The target is a DUF1398 domain-containing protein from Paracidobacterium acidisoli.

Target sequence: MNEATVHELIDKALAGKITFPEVLATLSRNEVESYHVDFLRNEFRYYRSNGESLVTSVPLVHDRVAPAFSAEKLDAINRKVQSGEWSFADFVRESTAAAGCAYYMVYLNGKKVRYFGRDGDEHVQYFPGSR

Starting nanobody, numbered sequentially along the chain: QVQLQESGGGLVQPGGSLRLSCAASGFAFSDAFMRWYRQAPGEEREFVAFIDPDGDIINYADSVKGRFTISRDNGKNTLYLQMNSLKPEDTAVYFCVAERYLEPPSWGQGTQVTVSS

A model of the two together, with the target as the first chain:
Amino acid sequence: MNEATVHELIDKALAGKITFPEVLATLSRNEVESYHVDFLRNEFRYYRSNGESLVTSVPLVHDRVAPAFSAEKLDAINRKVQSGEWSFADFVRESTAAAGCAYYMVYLNGKKVRYFGRDGDEHVQYFPGSR
Amino acid sequence: QVQLQESGGGLVQPGGSLRLSCAASGFAFSDAFMRWYRQAPGEEREFVAFIDPDGDIINYADSVKGRFTISRDNGKNTLYLQMNSLKPEDTAVYFCVAERYLEPPSWGQGTQVTVSS
Repeated sequence: MNEATVHELIDKALAGKITFPEVLATLSRNEVESYHVDFLRNEFRYYRSNGESLVTSVPLVHDRVAPAFSAEKLDAINRKVQSGEWSFADFVRESTAAAGCAYYMVYLNGKKVRYFGRDGDEHVQYFPGSR
Repeated sequence: QVQLQESGGGLVQPGGSLRLSCAASGFAFSDAFMRWYRQAPGEEREFVAFIDPDGDIINYADSVKGRFTISRDNGKNTLYLQMNSLKPEDTAVYFCVAERYLEPPSWGQGTQVTVSS
């Protein structure tokens, strides 16, 4: 998977033209095992099962990451994204400014997302059916 | 093999009601995010309704809100769309769509709904 393909996925997600399950399906077919989104650096980092990796900068639009982390707000934000009410762009804005999410990690084999605040507070969400 | 089979379409007068069903097999239905889409002739597919795996999170397109109700029965692997107060602009082929994480979306073959006097 090259940088252009990654940016196409991110652009579609920001525009609300691709869902999170669709993004994960595409990444899985390209043998991605995990990826990280860092809102403090505006970077995406992908790891493939063969040991290859890719880091790319994405000009995400969001306010300063709030110092206080809220798992409850993250859950509410995720429900709106899952329903299609909010796009990934809405998630970027709200998860940072309202919920204090500094970065998160998606584990395709582990079937979970780990969200982190600026002080290392953590929230874990499992994929449907993984627990 | 993933299968989604829609039924319950037909011809109905304006103001009438129909109940669509989508029978699912070949995958863990209770893990899937389910949607209804519709497509009128010459138009792109349009989102209608969404329901999450547990039935807790539901969303509708503005054009159908208050008239359509999405539901699911995970014990019967079946998705439903109750369509009330039907209008001619609801005329379309209605598609059942299943999305699971790590899989491409699965689409049914569609069922025709025609609202005509």

Every structure and binding outcome here is a prediction, with no measured affinity behind it.

The first round applies P53A+N59Y to the starting nanobody, which serves as the template. Both sit in CDR2, where P53 rests on target P128, and N59 lies against target S83 and hydrogen-bonds to its backbone. Predicted binding is far weaker, and no reliable pose emerges. Losing proline's rigidity or asparagine's hydrogen bond could each be responsible.

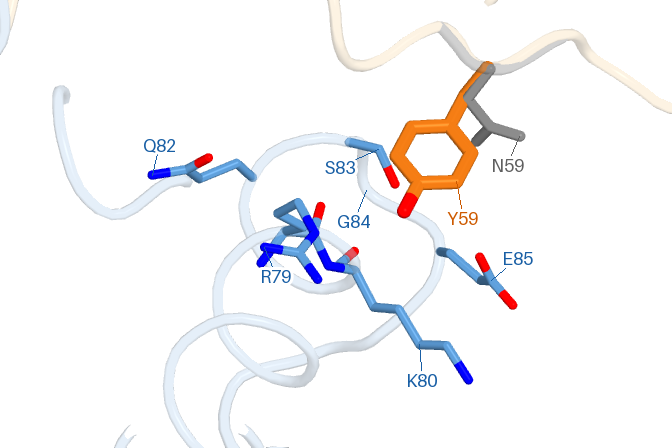
N59Y overlaid on the template's pose near target Q82, S83 and E85, with the old side chain gray, the new one orange and the target blue. Each close-up shows one of several predicted models, with close polar atoms joined by dashes; the text goes by what most predictions agree on, which may be fewer bonds.

E99R+L102R alters CDR3. E99 hydrogen-bonds to target T19, close to the like-charged E22, while L102 nestles against target L24, L108 and F127. The pair is computed to be highly unfavorable, with no dependable placement. Arginine might complement E22, but a charge at binder position 102 probably suits its greasy surroundings poorly.

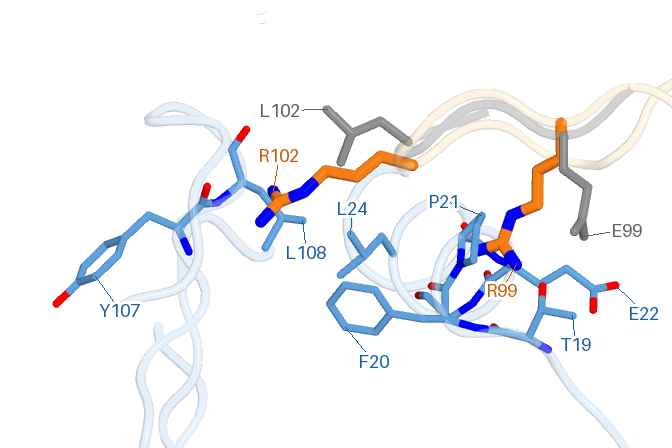
E99R+L102R overlaid on the template's pose near target T19, E22, L24 and L108.

In F50N+L102F, the CDR2 ring that covers target Q82 and S83 becomes a small amide, and the leucine beside target L24 becomes aromatic. The variant is predicted to bind much more weakly. Its pose is uncertain, so lost nonpolar surface at 50 cannot be separated from added bulk at 102.

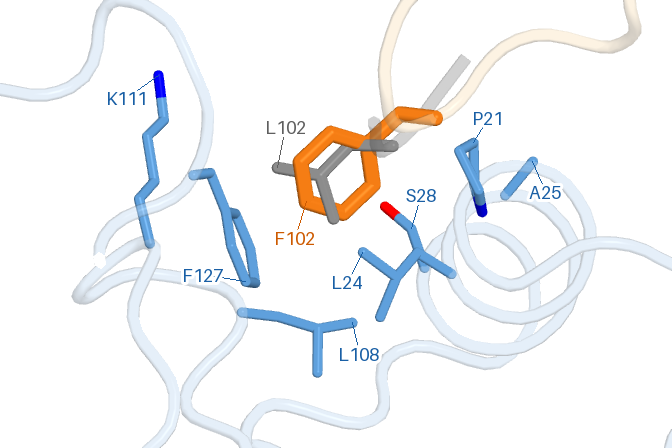
L102F among target L24, S28, L108 and F127.

E103W+P104V replaces peripheral CDR3 residues: E103 grazes target P21 and A25, and P104 brushes target A25 and R29. Predicted binding falls sharply, leaving no trustworthy pose. Such light contacts do not explain the loss, though the new side chains may reshape the loop.

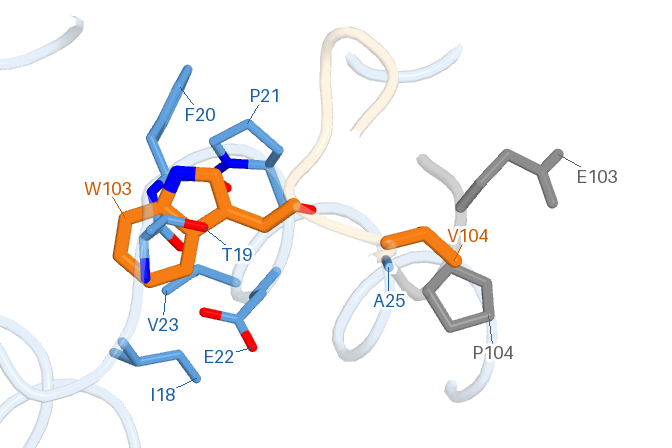
E103W+P104V overlaid on the template's pose near target P21, E22 and A25.

Next comes R35S+Y101R. Binder R35 only skims target T19 and Q82, whereas Y101 in CDR3 is surrounded by target F20, P21, L24, F127 and P128. This combination is computed to be very unfavorable, and the complex cannot be placed with confidence. Arginine is probably a poor substitute for a ring among these nonpolar residues, although R35S may contribute.

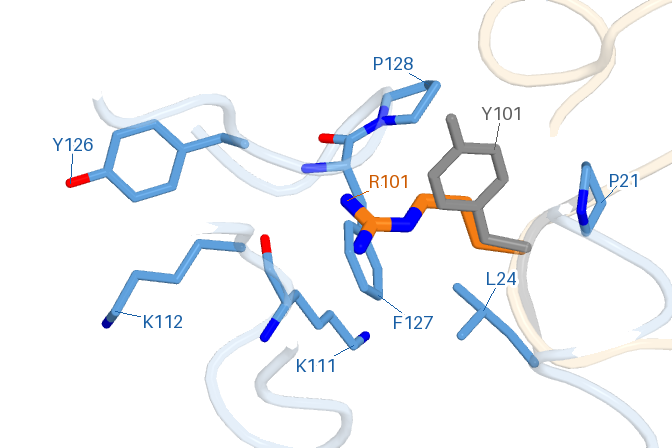
Y101R overlaid on the template's pose near target P21, L24, F127 and P128.

F50Y+Y101Q adds a hydroxyl to the ring over target Q82 and S83 and puts an amide in place of the tyrosine beside target F20 and F127. Predicted binding is much weaker, again without a credible pose. Glutamine is neutral, which suggests that avoiding charge at 101 is not enough and the ring itself matters, but F50Y clouds the comparison.

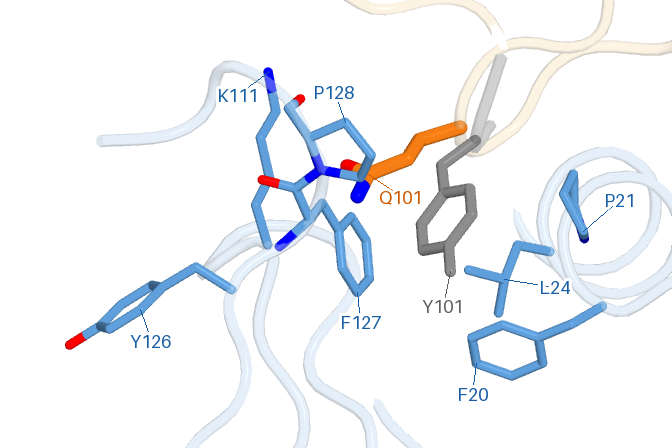
Y101Q overlaid on the template's pose near target F20, P21, L24 and F127.

F29I+D31E moves to CDR1, where F29 has no lasting contact with the target and D31 just reaches target P128 and G129. The variant is predicted to bind more weakly. I29 and E31 make much the same contacts as their predecessors, yet binder N59 loses its hydrogen bond to the target S83 backbone. A small shift in how the nanobody sits may be the cause.

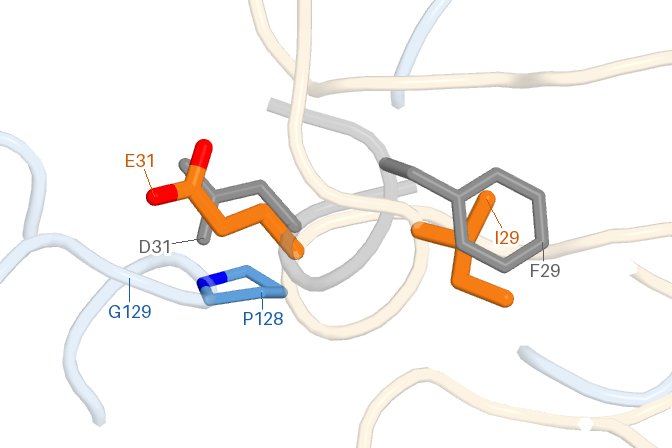
F29I+D31E, with target P128 and G129.

N59Y+L102F combines swaps already seen separately, replacing the asparagine bonded to target S83 and the leucine against target L24, L108 and F127. Predicted binding is weaker. Y59 touches target S83 and E85 but lacks the hydrogen bond. F102 keeps leucine's partners, adds target S28 and forms a backbone-to-backbone hydrogen bond with target P21. These gains apparently fail to offset the lost bond or the strain of fitting larger rings.

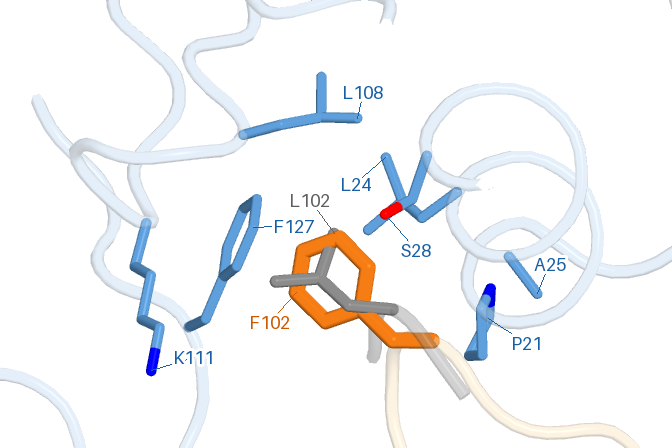
L102F beside target P21, L24, S28, L108 and F127.

D31L+L102Y exchanges the aspartate at the edge of target P128 and G129, along with the leucine on the target's L24 patch. The result is computed to be strongly unfavorable. L31 now lies against target P128, and Y102 retains leucine's contacts while hydrogen-bonding to the target L108 backbone. The contacts do not account for the decline, a reminder that added interactions need not improve a design.

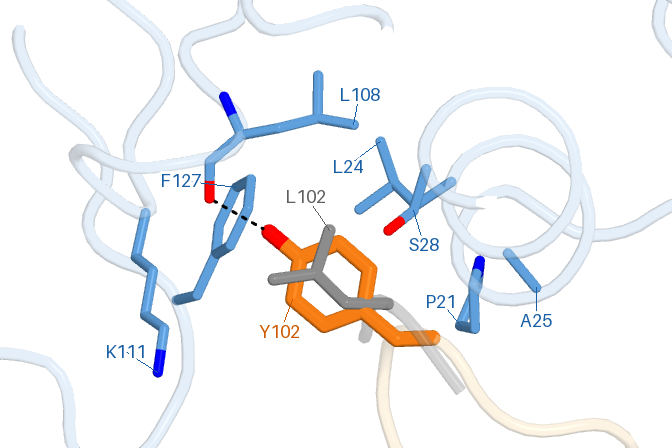
L102Y beside target L24, L108 and F127.

F50Q+N59I changes both the ring over target Q82 and S83 and the amide bonded to the S83 backbone. The nanobody is predicted to bind far more weakly and finds no convincing pose. A plausible reason is that the polarities are reversed: position 50 loses its hydrophobic surface, while isoleucine at 59 has no side-chain donor for a backbone carbonyl.

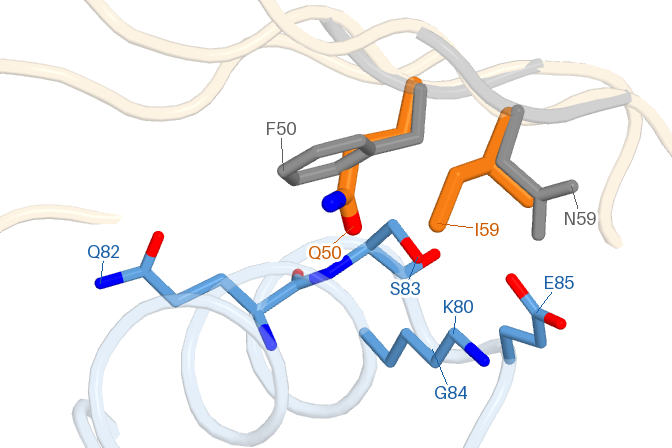
F50Q+N59I overlaid on the template's pose near target Q82, S83, G84 and E85.

With F33I+L102I, isoleucine replaces the CDR1 ring that spans target Q82 and P128, and the leucine touching target L24, L108 and F127. Predicted binding drops steeply, and the placement is unreliable. Both sites stay hydrophobic, so shape is the likelier issue, since isoleucine branches close to the backbone and reaches less far than phenylalanine.

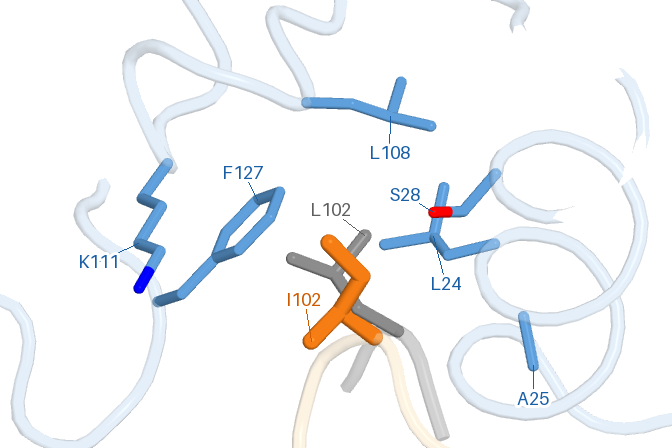
L102I overlaid on the template's pose near target L24, L108 and F127.

N59Y+L102I again replaces the hydrogen-bond partner of target S83 and the leucine beside target L24. It is computed to be markedly unfavorable. Y59 meets target S83 and E85, I102 keeps leucine's partners, and binder R35 picks up a hydrogen bond to the S83 backbone. Because N59Y+L102F lost less and differs only at 102, isoleucine seems to fit there worse than phenylalanine, at least alongside Y59.

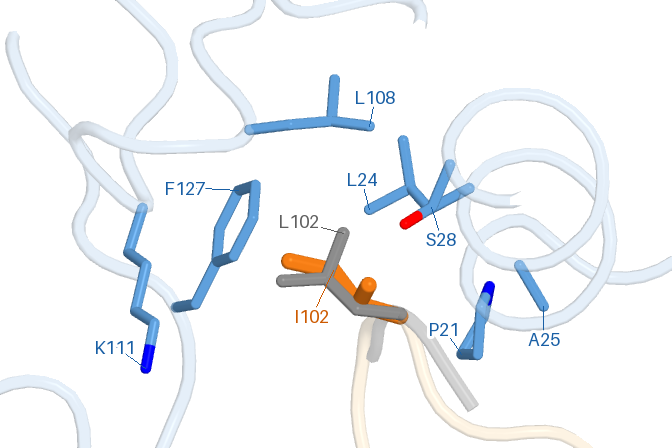
L102I among target P21, L24, L108 and F127.

E99D+Y101E shortens the acid bonded to target T19 and substitutes another acid for the tyrosine among target F20, P21 and F127. Predicted binding is far weaker, with no well-defined pose. Aspartate may fall short of T19, and glutamate would bring charge into a nonpolar site not far from target E22.

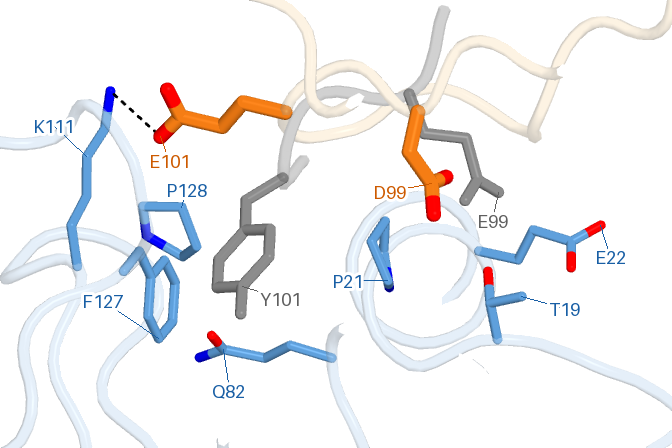
E99D+Y101E with target T19, P21, E22 and F127.

F50V+L102W shrinks the side chain on target Q82 and S83 and enlarges the one on target L24, L108 and F127. This variant is predicted to bind much more weakly, and its orientation remains in doubt. Valine may be too small and tryptophan too large, though neither is tested alone.

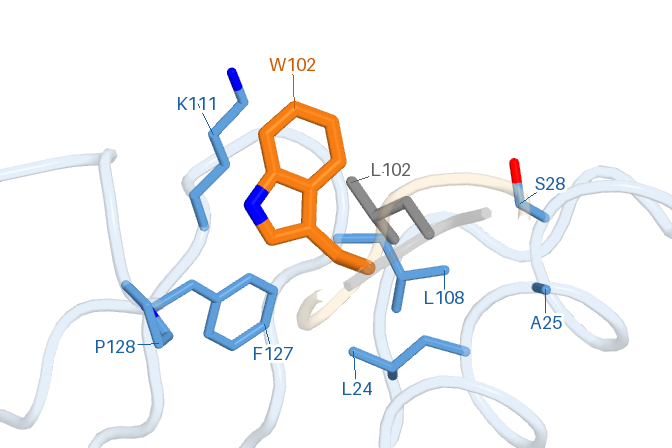
L102W beside target L24, L108, F127 and P128.

F50M+N59R puts long, flexible side chains in place of the ring over target Q82 and S83 and the amide bonded to S83. Predicted binding is stronger, and the variant becomes the template. M50 touches only target S83, while R59 preserves the backbone hydrogen bond and extends along target G84 and E85. Elsewhere in the binder, I57 gains contact with target S83 and Y101 hydrogen-bonds to target Q82. Arginine probably suits the site by combining a donor with reach, and methionine may let its neighbors settle closer, but the two swaps share the credit.

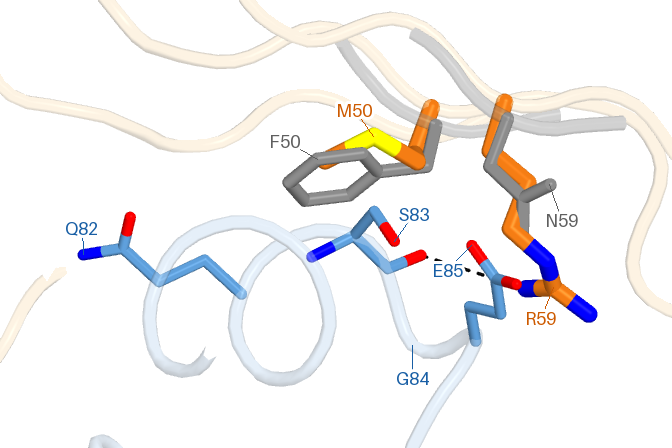
F50M+N59R with target Q82, S83, G84 and E85.

On this template, M50I+P104D replaces the methionine resting on target S83 and the proline that now only grazes target A25. The design is predicted to bind more tightly, and both swaps are carried forward. I50 keeps the S83 contact, D104 forms a salt bridge with target R29, and binder D56 gains a hydrogen bond to target R79, with backbone involved. The new charge pair is an attractive explanation, although M50I may also help. It suggests too that proline is not essential at 104, despite the earlier E103W+P104V result.

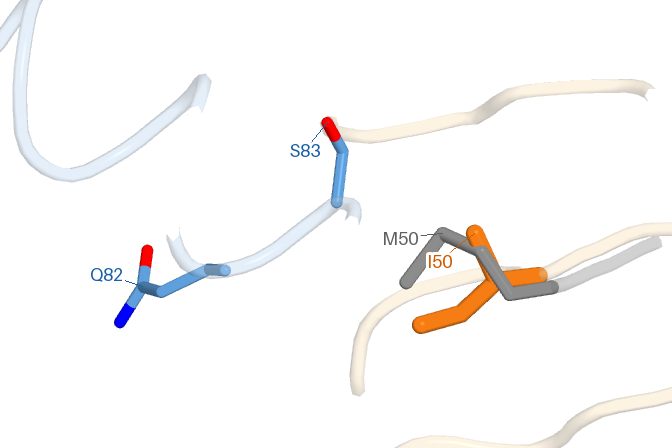
M50I beside target Q82 and S83.

This last template is the best design overall. It differs from the start by F50I+N59R+P104D, has a confidently modelled interface and is predicted to bind far more tightly.

Final sequence: QVQLQESGGGLVQPGGSLRLSCAASGFAFSDAFMRWYRQAPGEEREFVAIIDPDGDIIRYADSVKGRFTISRDNGKNTLYLQMNSLKPEDTAVYFCVAERYLEDPSWGQGTQVTVSS

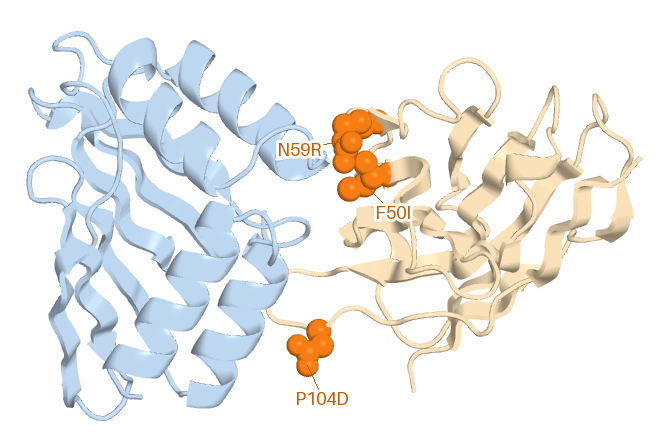
The final complex, with the target pale blue, the binder pale orange and the side chains that differ from the start as orange spheres.

The predictions favor a binder that keeps its hydrophobic CDR3 core: the Y101 ring among target F20, P21, L24, F127 and P128, and L102 against target L24, L108 and F127. Around that core, they favor retaining binder F33 on target Q82, P53 on target P128 and E99 bonded to target T19. The gains come with a medium-sized nonpolar side chain at binder position 50 against target S83, an arginine at 59 that bonds to the S83 backbone and reaches E85, and an aspartate at 104 facing target R29.

They disfavor variants with a charged or nonaromatic polar residue at 101, any of the tested replacements for leucine at 102, an amide at 50, or loss of the hydrogen bond from 59. Since every round changes a pair of residues, these preferences are inferences, but together they favor preserving the nonpolar center and matching polar partners at its rim.